# Fitting a nanobody to a bacterial ThiS family protein

How does a nanobody grip a small protein whose surface mixes oily rings, scattered charges and bare backbone? Nonpolar side chains need a close fit, while any polar group buried in the process needs a partner to replace water. The target posing this problem is a bacterial ThiS family protein.

Target sequence: MNVHVQLYSPLKEFCGESRLELALPEGAAATLMLDTLAARYPVIRPFLRNAQVIIQNEMVHPLHLLHEGDEVQLRVPMFGG

Starting nanobody: QVQLVESGGGSVQAGGSLRLSCAASGSLLNFNALGWFRQAPGKEREGVAALIVSGGRVYYADSVKGRFTVSLDNAKNTVYLQMNSLKPEDTALYYCAAFRTVKDSGGRPIPAGYWGQGTQVTVSA

This is the structural model for those sequences.
Amino acid sequence: MNVHVQLYSPLKEFCGESRLELALPEGAAATLMLDTLAARYPVIRPFLRNAQVIIQNEMVHPLHLLHEGDEVQLRVPMFGG
Amino acid sequence: QVQLVESGGGSVQAGGSLRLSCAASGSLLNFNALGWFRQAPGKEREGVAALIVSGGRVYYADSVKGRFTVSLDNAKNTVYLQMNSLKPEDTALYYCAAFRTVKDSGGRPIPAGYWGQGTQVTVSA
């Protein structure tokens, strides 16, 4: 299945992309999505420790099951200054 | 390839200040982002601050906002971390890093991170 991930600063600058498509196994949880991202982009792994996964404006539990075509916002708990 | 060398670590008492320096062997303006990270004993490395080179915006971890400040001296190819009001929980090995997009052997753009070896900060109660 494929999900769509929206990245925000500072993640989008580290990845060089603001939005990406991620292929995941059927029934994948949000934690597997994060692990897949860290494997694809090793440089962001230190930022994903406390990442917030948001679907339809609600933060989801790490074990939340993803579905084909989900629109995922990925934020890290770092604040602009 | 750019090389990064941190300095300015040391031991201070709680409430004290330190300024860390990260000297680069080349221009830091070629990077997308510059960052400060730390790793306490027994913990995973965590992001402390990130400077977005385009536009100069800085992002701080909630635990350090208001106490830590990042600045960039382009003429010296050096990024600084000013740490004020230090707490024992700030004790860690501090790393600077620079991030940009490079191409792999097939010409595909991928992100790359360049890391220093770290400088120790110890804050006693």
């Amino acid at each position: 299945m494929n999900v769509h991930v929206q990245l925000y600063s500072p993640l989008k600058e580290f990845c060089g992309e603001s939005r990406l498509e991620l292929a995941l196994p059927e029934g994948a949880a949000a934690t597997l999505m994060l692990d897949t991202l860290a494997a694809r982009y090793p440089v962001i792994r230190p930022f994903l420790r406390n990442a917030q996964v948001i679907i339809q404006n609600e933060m989801v539990h790490p074990l939340h099951l993803l579905h084909e075509g989900d629109e995922v916002q990925l934020r890290v708990p770092m604040f602009g200054g | 390839q750019v090389q990064l060398v941190e300095s300015g670590g040391g031991s201070v008492q709680a409430g004290g200040s330190l300024r860390l320096s990260c000297a680069a062997s080349g221009s830091l303006l070629n990077f997308n982002a510059l960052g400060w990270f730390r790793q306490a004993p027994g913990k995973e490395r965590e992001g402390v601050a990130a400077l977005i080179v385009s536009g100069g915006r800085v992002y701080y971890a909630d635990s350090v906002k208001g106490r830590f400040t990042v600045s960039l001296d382009n003429a010296k190819n050096t990024v600084y971390l000013q740490m004020n009001s230090l707490k024992p929980e700030d004790t860690a090995l501090y790393y600077c890093a620079a991030f940009r997009t490079v191409k792999d052997s097939g010409g595909r753009p991928i992100p790359a991170g360049y890391w220093g070896q770290g400088t120790q900060v110890t804050v006693s109660a």

All structures and changes in binding described here come from a computational model, and none has been seen in an experiment. Numbering runs sequentially along each chain, without an antibody scheme. Every swap is in the binder, and each variant is built on, and compared with, the best design so far.

## The binder's three loops

What happens with p.Ile52Asp + p.Thr101Ile + p.Gly113Asp? By the model, binding becomes less likely. The swaps add acids to CDR2 and CDR3 and replace a CDR3 hydroxyl with hydrocarbon. Neither the start nor this variant can be placed reliably on the target, so contacts offer no explanation.

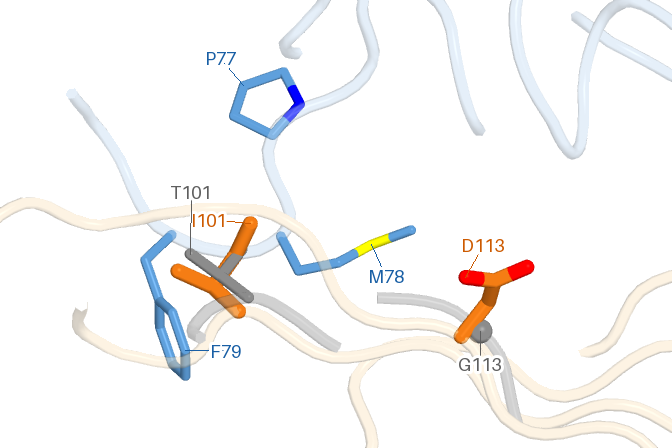
Swaps p.Thr101Ile + p.Gly113Asp near target Pro77, Met78 and Phe79, with the old binder overlaid on the new pose, old side chains gray, new ones orange and target residues blue. Each close-up shows one of several predicted models, with close polar atoms joined by dashes; the text follows the consensus of the predictions, so the two can differ.

How does p.Ala50Ser fare? This variant is less likely to bind, by the model. It adds only a hydroxyl to CDR2, which could be costly if buried without a partner, but the pose is too uncertain to tell.

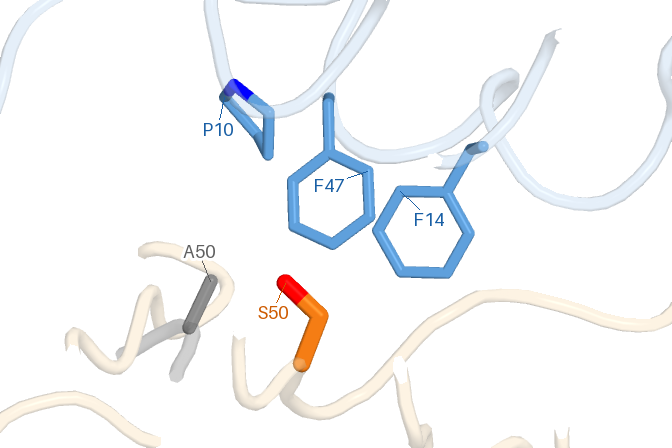
The p.Ala50Ser swap with target Pro10, Phe14 and Phe47.

What about p.Ala33Gly + p.Tyr59Ser + p.Thr101Asp? Predicted binding is less likely. CDR1 loses a methyl, CDR2 loses a ring and CDR3 gains a charge, with no dependable pose to show which matters.

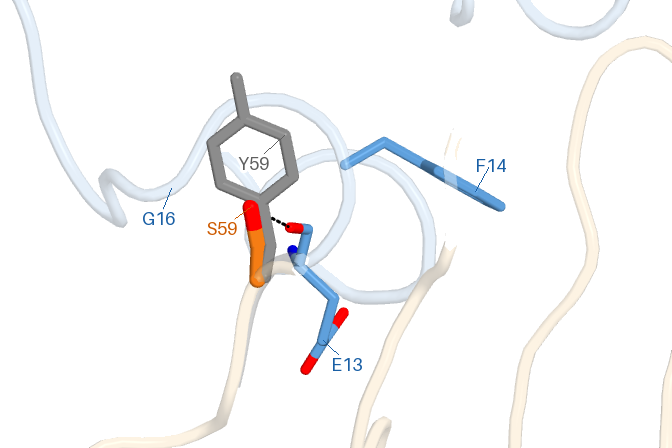
The p.Tyr59Ser swap near target Glu13, Phe14 and Gly16, with the old binder overlaid.

What does p.Ala33Trp + p.Ala50Val + p.Tyr59Lys do? It lowers the modelled chance of binding. Two alanines grow, and a flexible cation replaces an aromatic ring. The binder's placement remains unresolved.

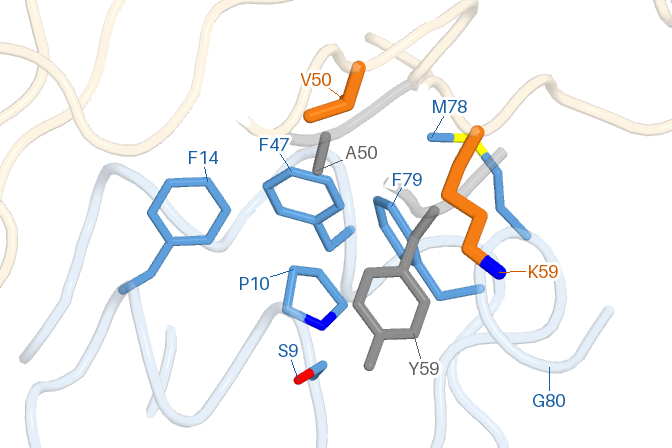
Swaps p.Tyr59Lys + p.Ala50Val with target residues including Pro10, Phe14 and Phe79.

## CDR3 and the neighbouring loops

Does p.Phe99Ile change anything? The model finds it about as likely to bind, and it is not kept. A branched side chain replaces the CDR3 ring, hinting that the ring is dispensable, although no clear pose emerges.

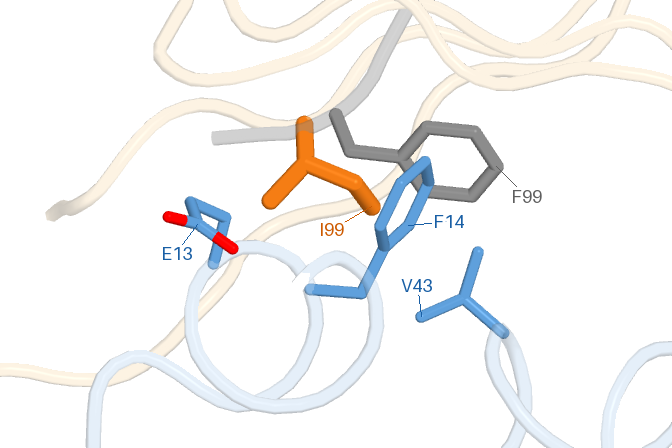
The p.Phe99Ile swap with target Glu13, Phe14 and Val43.

How does the model judge p.Ala33Tyr + p.Ile52Glu + p.Pro111Ala? It rates the variant less likely to bind. CDR1 gains bulk, CDR2 gains an acid and CDR3 loses a proline's restraint. No trustworthy contacts separate these effects.

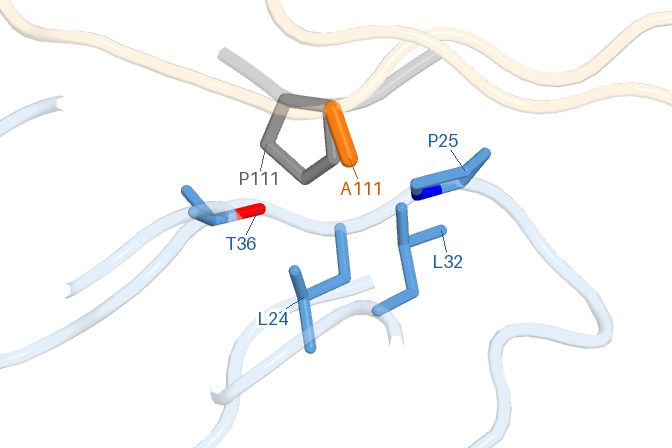
The p.Pro111Ala swap near target Leu24, Pro25, Leu32 and Thr36, with the old binder overlaid.

What follows from p.Asn32Thr + p.Phe99Tyr + p.Pro111Val? The computed likelihood of binding falls. A CDR1 amide becomes an alcohol, while CDR3 gains a hydroxyl and loses a proline. With docking still uncertain, no single swap can be blamed.

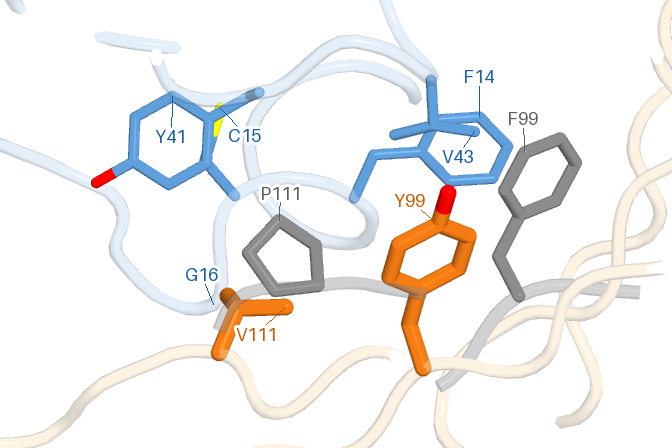
Swaps p.Pro111Val + p.Phe99Tyr with target residues including Phe14, Cys15, Tyr41 and Val43.

And p.Phe99Ile + p.Pro111Tyr + p.Gly113Trp? This combination is less likely to bind, by the model. Ile99 alone made little difference, so suspicion falls on the two new CDR3 rings, though there is no firm pose to check.

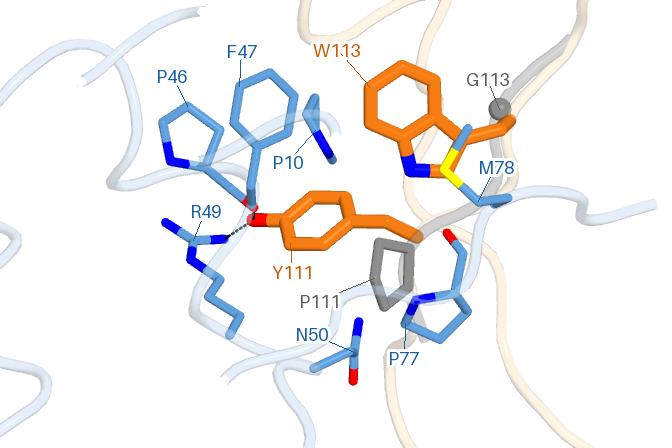
Swaps p.Pro111Tyr + p.Gly113Trp near target residues including Pro46, Phe47 and Arg49, with the old binder overlaid.

## CDR2 and CDR1

What is the effect of p.Ala50Met? Binding is predicted to be less likely. The pose stays unsettled, but both a polar and a long nonpolar replacement have now lost to alanine, suggesting that position 50 has little spare room.

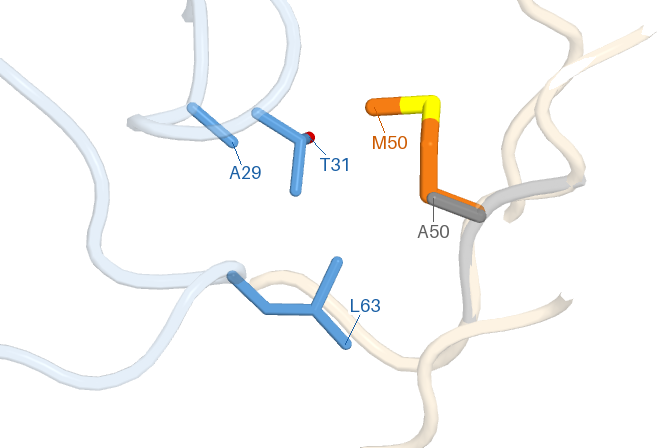
The p.Ala50Met swap near target Ala29, Thr31 and Leu63, with the old binder overlaid.

Where does p.Ala33Gly + p.Val58Trp + p.Tyr59Pro lead? It gives a variant less likely to bind, by the model. Proline removes a backbone hydrogen-bond donor beside a bulky new tryptophan, and glycine may loosen CDR1. No reliable interface is available to test these ideas.

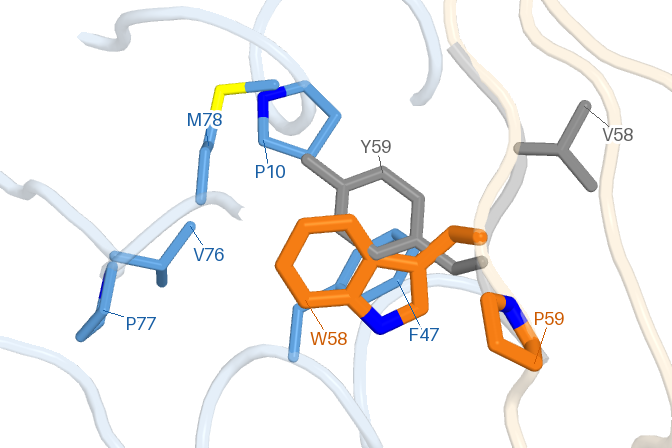
Swaps p.Tyr59Pro + p.Val58Trp near target residues including Pro10, Phe47 and Met78, with the old binder overlaid.

How about p.Ala33Ile + p.Val58Phe + p.Phe99Trp? The model puts its chance of binding lower. Each loop gains nonpolar bulk, yet the binder still finds no definite seat.

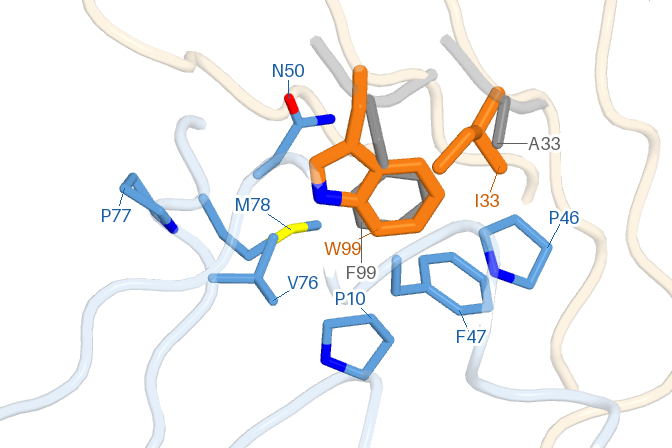
Swaps p.Phe99Trp + p.Ala33Ile near target residues including Pro46, Phe47 and Met78, with the old binder overlaid.

What comes of p.Leu34Ile? The variant is more likely to bind, by the model, and becomes the best design so far. The binder now has a credible pose, although Ile34 in CDR1 makes no lasting contact with the target. Moving the side chain's branch closer to the backbone may adjust the nanobody's internal packing and so position its loops.

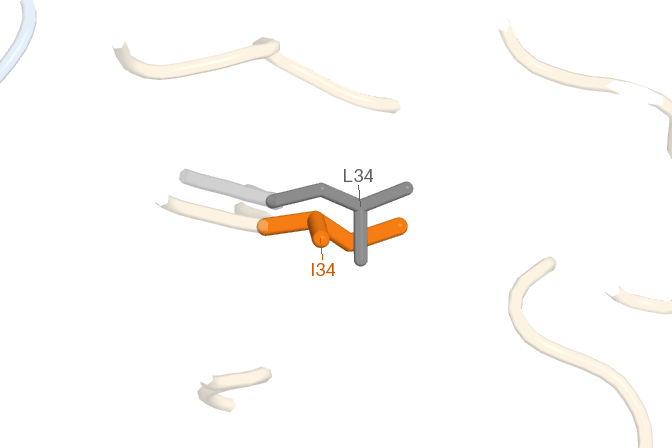
The p.Leu34Ile swap, with no target residue close enough to be drawn.

## The target's helical face and glycine tail

What does p.Val58Thr + p.Phe99Val + p.Gly106Ser bring? Binding becomes far more likely in the model, and all three swaps join Ile34. Binder Thr58 keeps the backbone-to-backbone hydrogen bond that valine made with target Gly81. Val99 rests against target Phe14 and Val43, as phenylalanine did, while position 106 has no persistent target contact before or after.

The new contact lies elsewhere, between framework Trp115 and target Val43. A smaller residue at 99 might let the surfaces settle together, but isoleucine there changed little in the starting design, and no swap here is isolated.

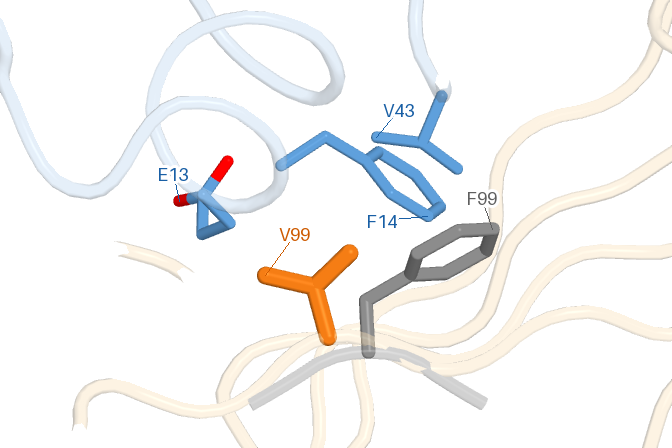
The p.Phe99Val swap with target Glu13, Phe14 and Val43.

How does p.Thr58Gly + p.Tyr59Leu + p.Pro111Val compare? The model judges it more likely to bind, so it is carried forward. Binder Gly58 gives up the hydrogen bond to target Gly81 and only grazes the tail. Leu59 retains tyrosine's contacts with target Ser9, Pro10, Met78 and Phe79, but not Gly80. Val111, like proline, lies against target Cys15 and Tyr41, and framework Phe37 now reaches target Val43.

Leucine and valine plausibly suit these largely nonpolar patches. The credit stays with the group, especially as Val111 also appeared in an earlier losing variant.

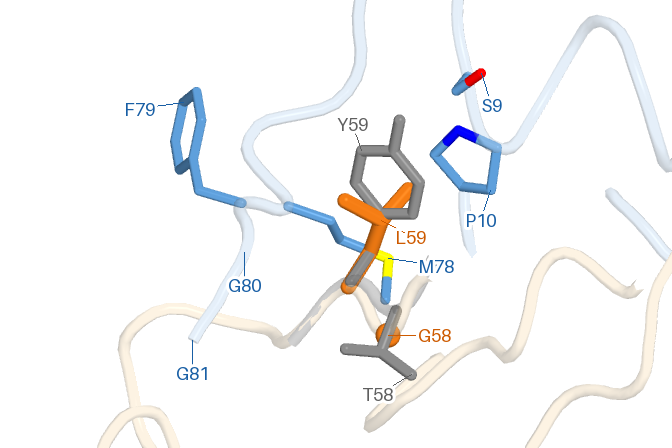
Swaps p.Tyr59Leu + p.Thr58Gly with target Ser9, Pro10 and Met78 through Gly81.

What happens with p.Gly58Thr + p.Leu59Ile + p.Gly113Val? It is far less likely to bind, by the model, and is set aside. Binder Thr58 restores the hydrogen bond to target Gly81, and Val113 presses on target Val43, which glycine only brushed. Ile59, however, loses target Phe79 while keeping Ser9, Pro10 and Met78.

Other contacts shift too. Binder Phe37 trades target Val43 for Phe14, binder Gly47 forms a backbone hydrogen bond with target Pro46, and binder Asp62 meets target Phe79. Binder Lys65 loses its hydrogen bond to target Gly80, and binder Val111 leaves target Tyr41. Together these changes suggest a displaced fit that the new contacts cannot make up for.

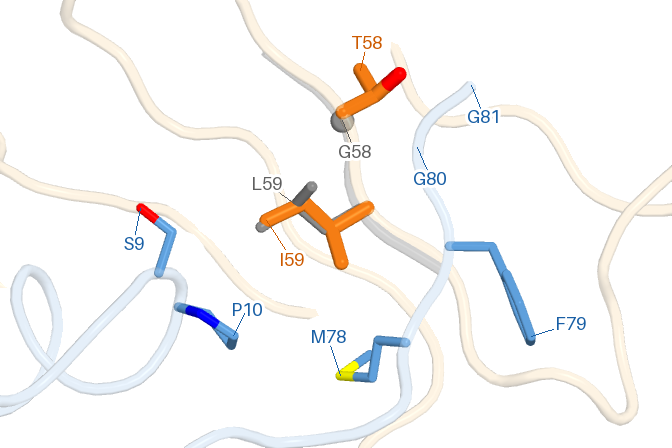
Swaps p.Leu59Ile + p.Gly58Thr with target Ser9, Pro10 and Met78 through Gly81.

What of p.Ala33Phe + p.Ala50Met + p.Gly58Pro? The predicted chance of binding drops sharply, and the pose is no longer reliable. Both binder alanines previously lay against target Phe14, so larger side chains may crowd that ring, consistent with the earlier loss from Met50 alone. Proline also constrains the backbone where Gly58 skimmed the target's tail.

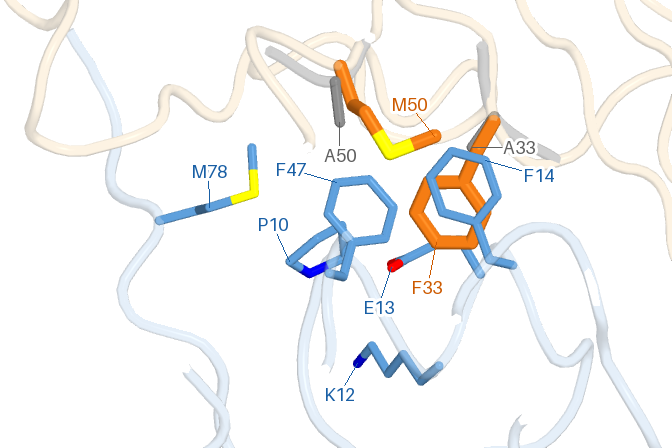
Swaps p.Ala50Met + p.Ala33Phe near target residues including Pro10, Glu13 and Phe14, with the variant laid onto the earlier design's pose.

## The whole interface

The best design overall carries p.Leu34Ile + p.Val58Gly + p.Tyr59Leu + p.Phe99Val + p.Gly106Ser + p.Pro111Val. By the model, it is far more likely to bind than the start, and its interface is well defined.

Final nanobody: QVQLVESGGGSVQAGGSLRLSCAASGSLLNFNAIGWFRQAPGKEREGVAALIVSGGRGLYADSVKGRFTVSLDNAKNTVYLQMNSLKPEDTALYYCAAVRTVKDSSGRPIVAGYWGQGTQVTVSA

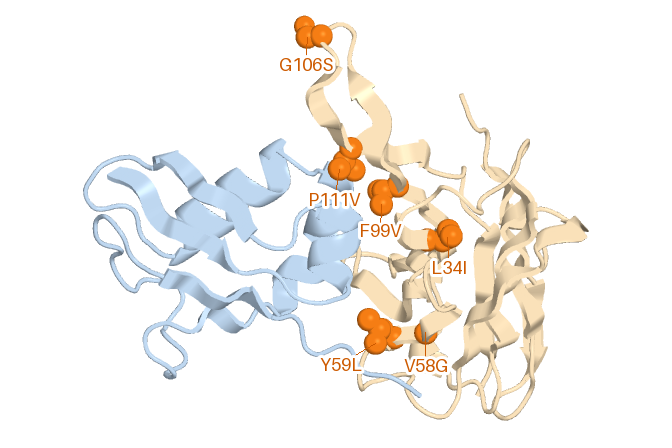
The final complex, with the target pale blue, the binder pale orange and side chains that differ from the start as orange spheres.

The predictions favor compact nonpolar side chains around target Phe14, supplied by binder Ala33, Ala50 and Val99, with the noncontacting Ile34 nearby in CDR1. Binder Leu59 and Ile52 cover the patch around target Pro10, and Val111 covers Cys15 and Tyr41. The framework's aromatic Phe37 and Trp115 both meet target Val43, with Phe37 extending to Pro46 and Phe47.

Polar contacts complete the modelled fit. Binder Asn32, Tyr60 and Lys65 hydrogen-bond to the backbone of target Glu13, Phe79 and Gly80 respectively, and binder Glu44 forms a salt bridge with target Arg49.

The clearest thing to avoid, by the model, is enlarging Ala50 or making it polar. Replacing Ala33 or Gly113, or putting an acid at 52, also accompanied predicted losses, though only in combinations. The predictions favor keeping the whole surface snug over adding bulk or recovering a single hydrogen bond.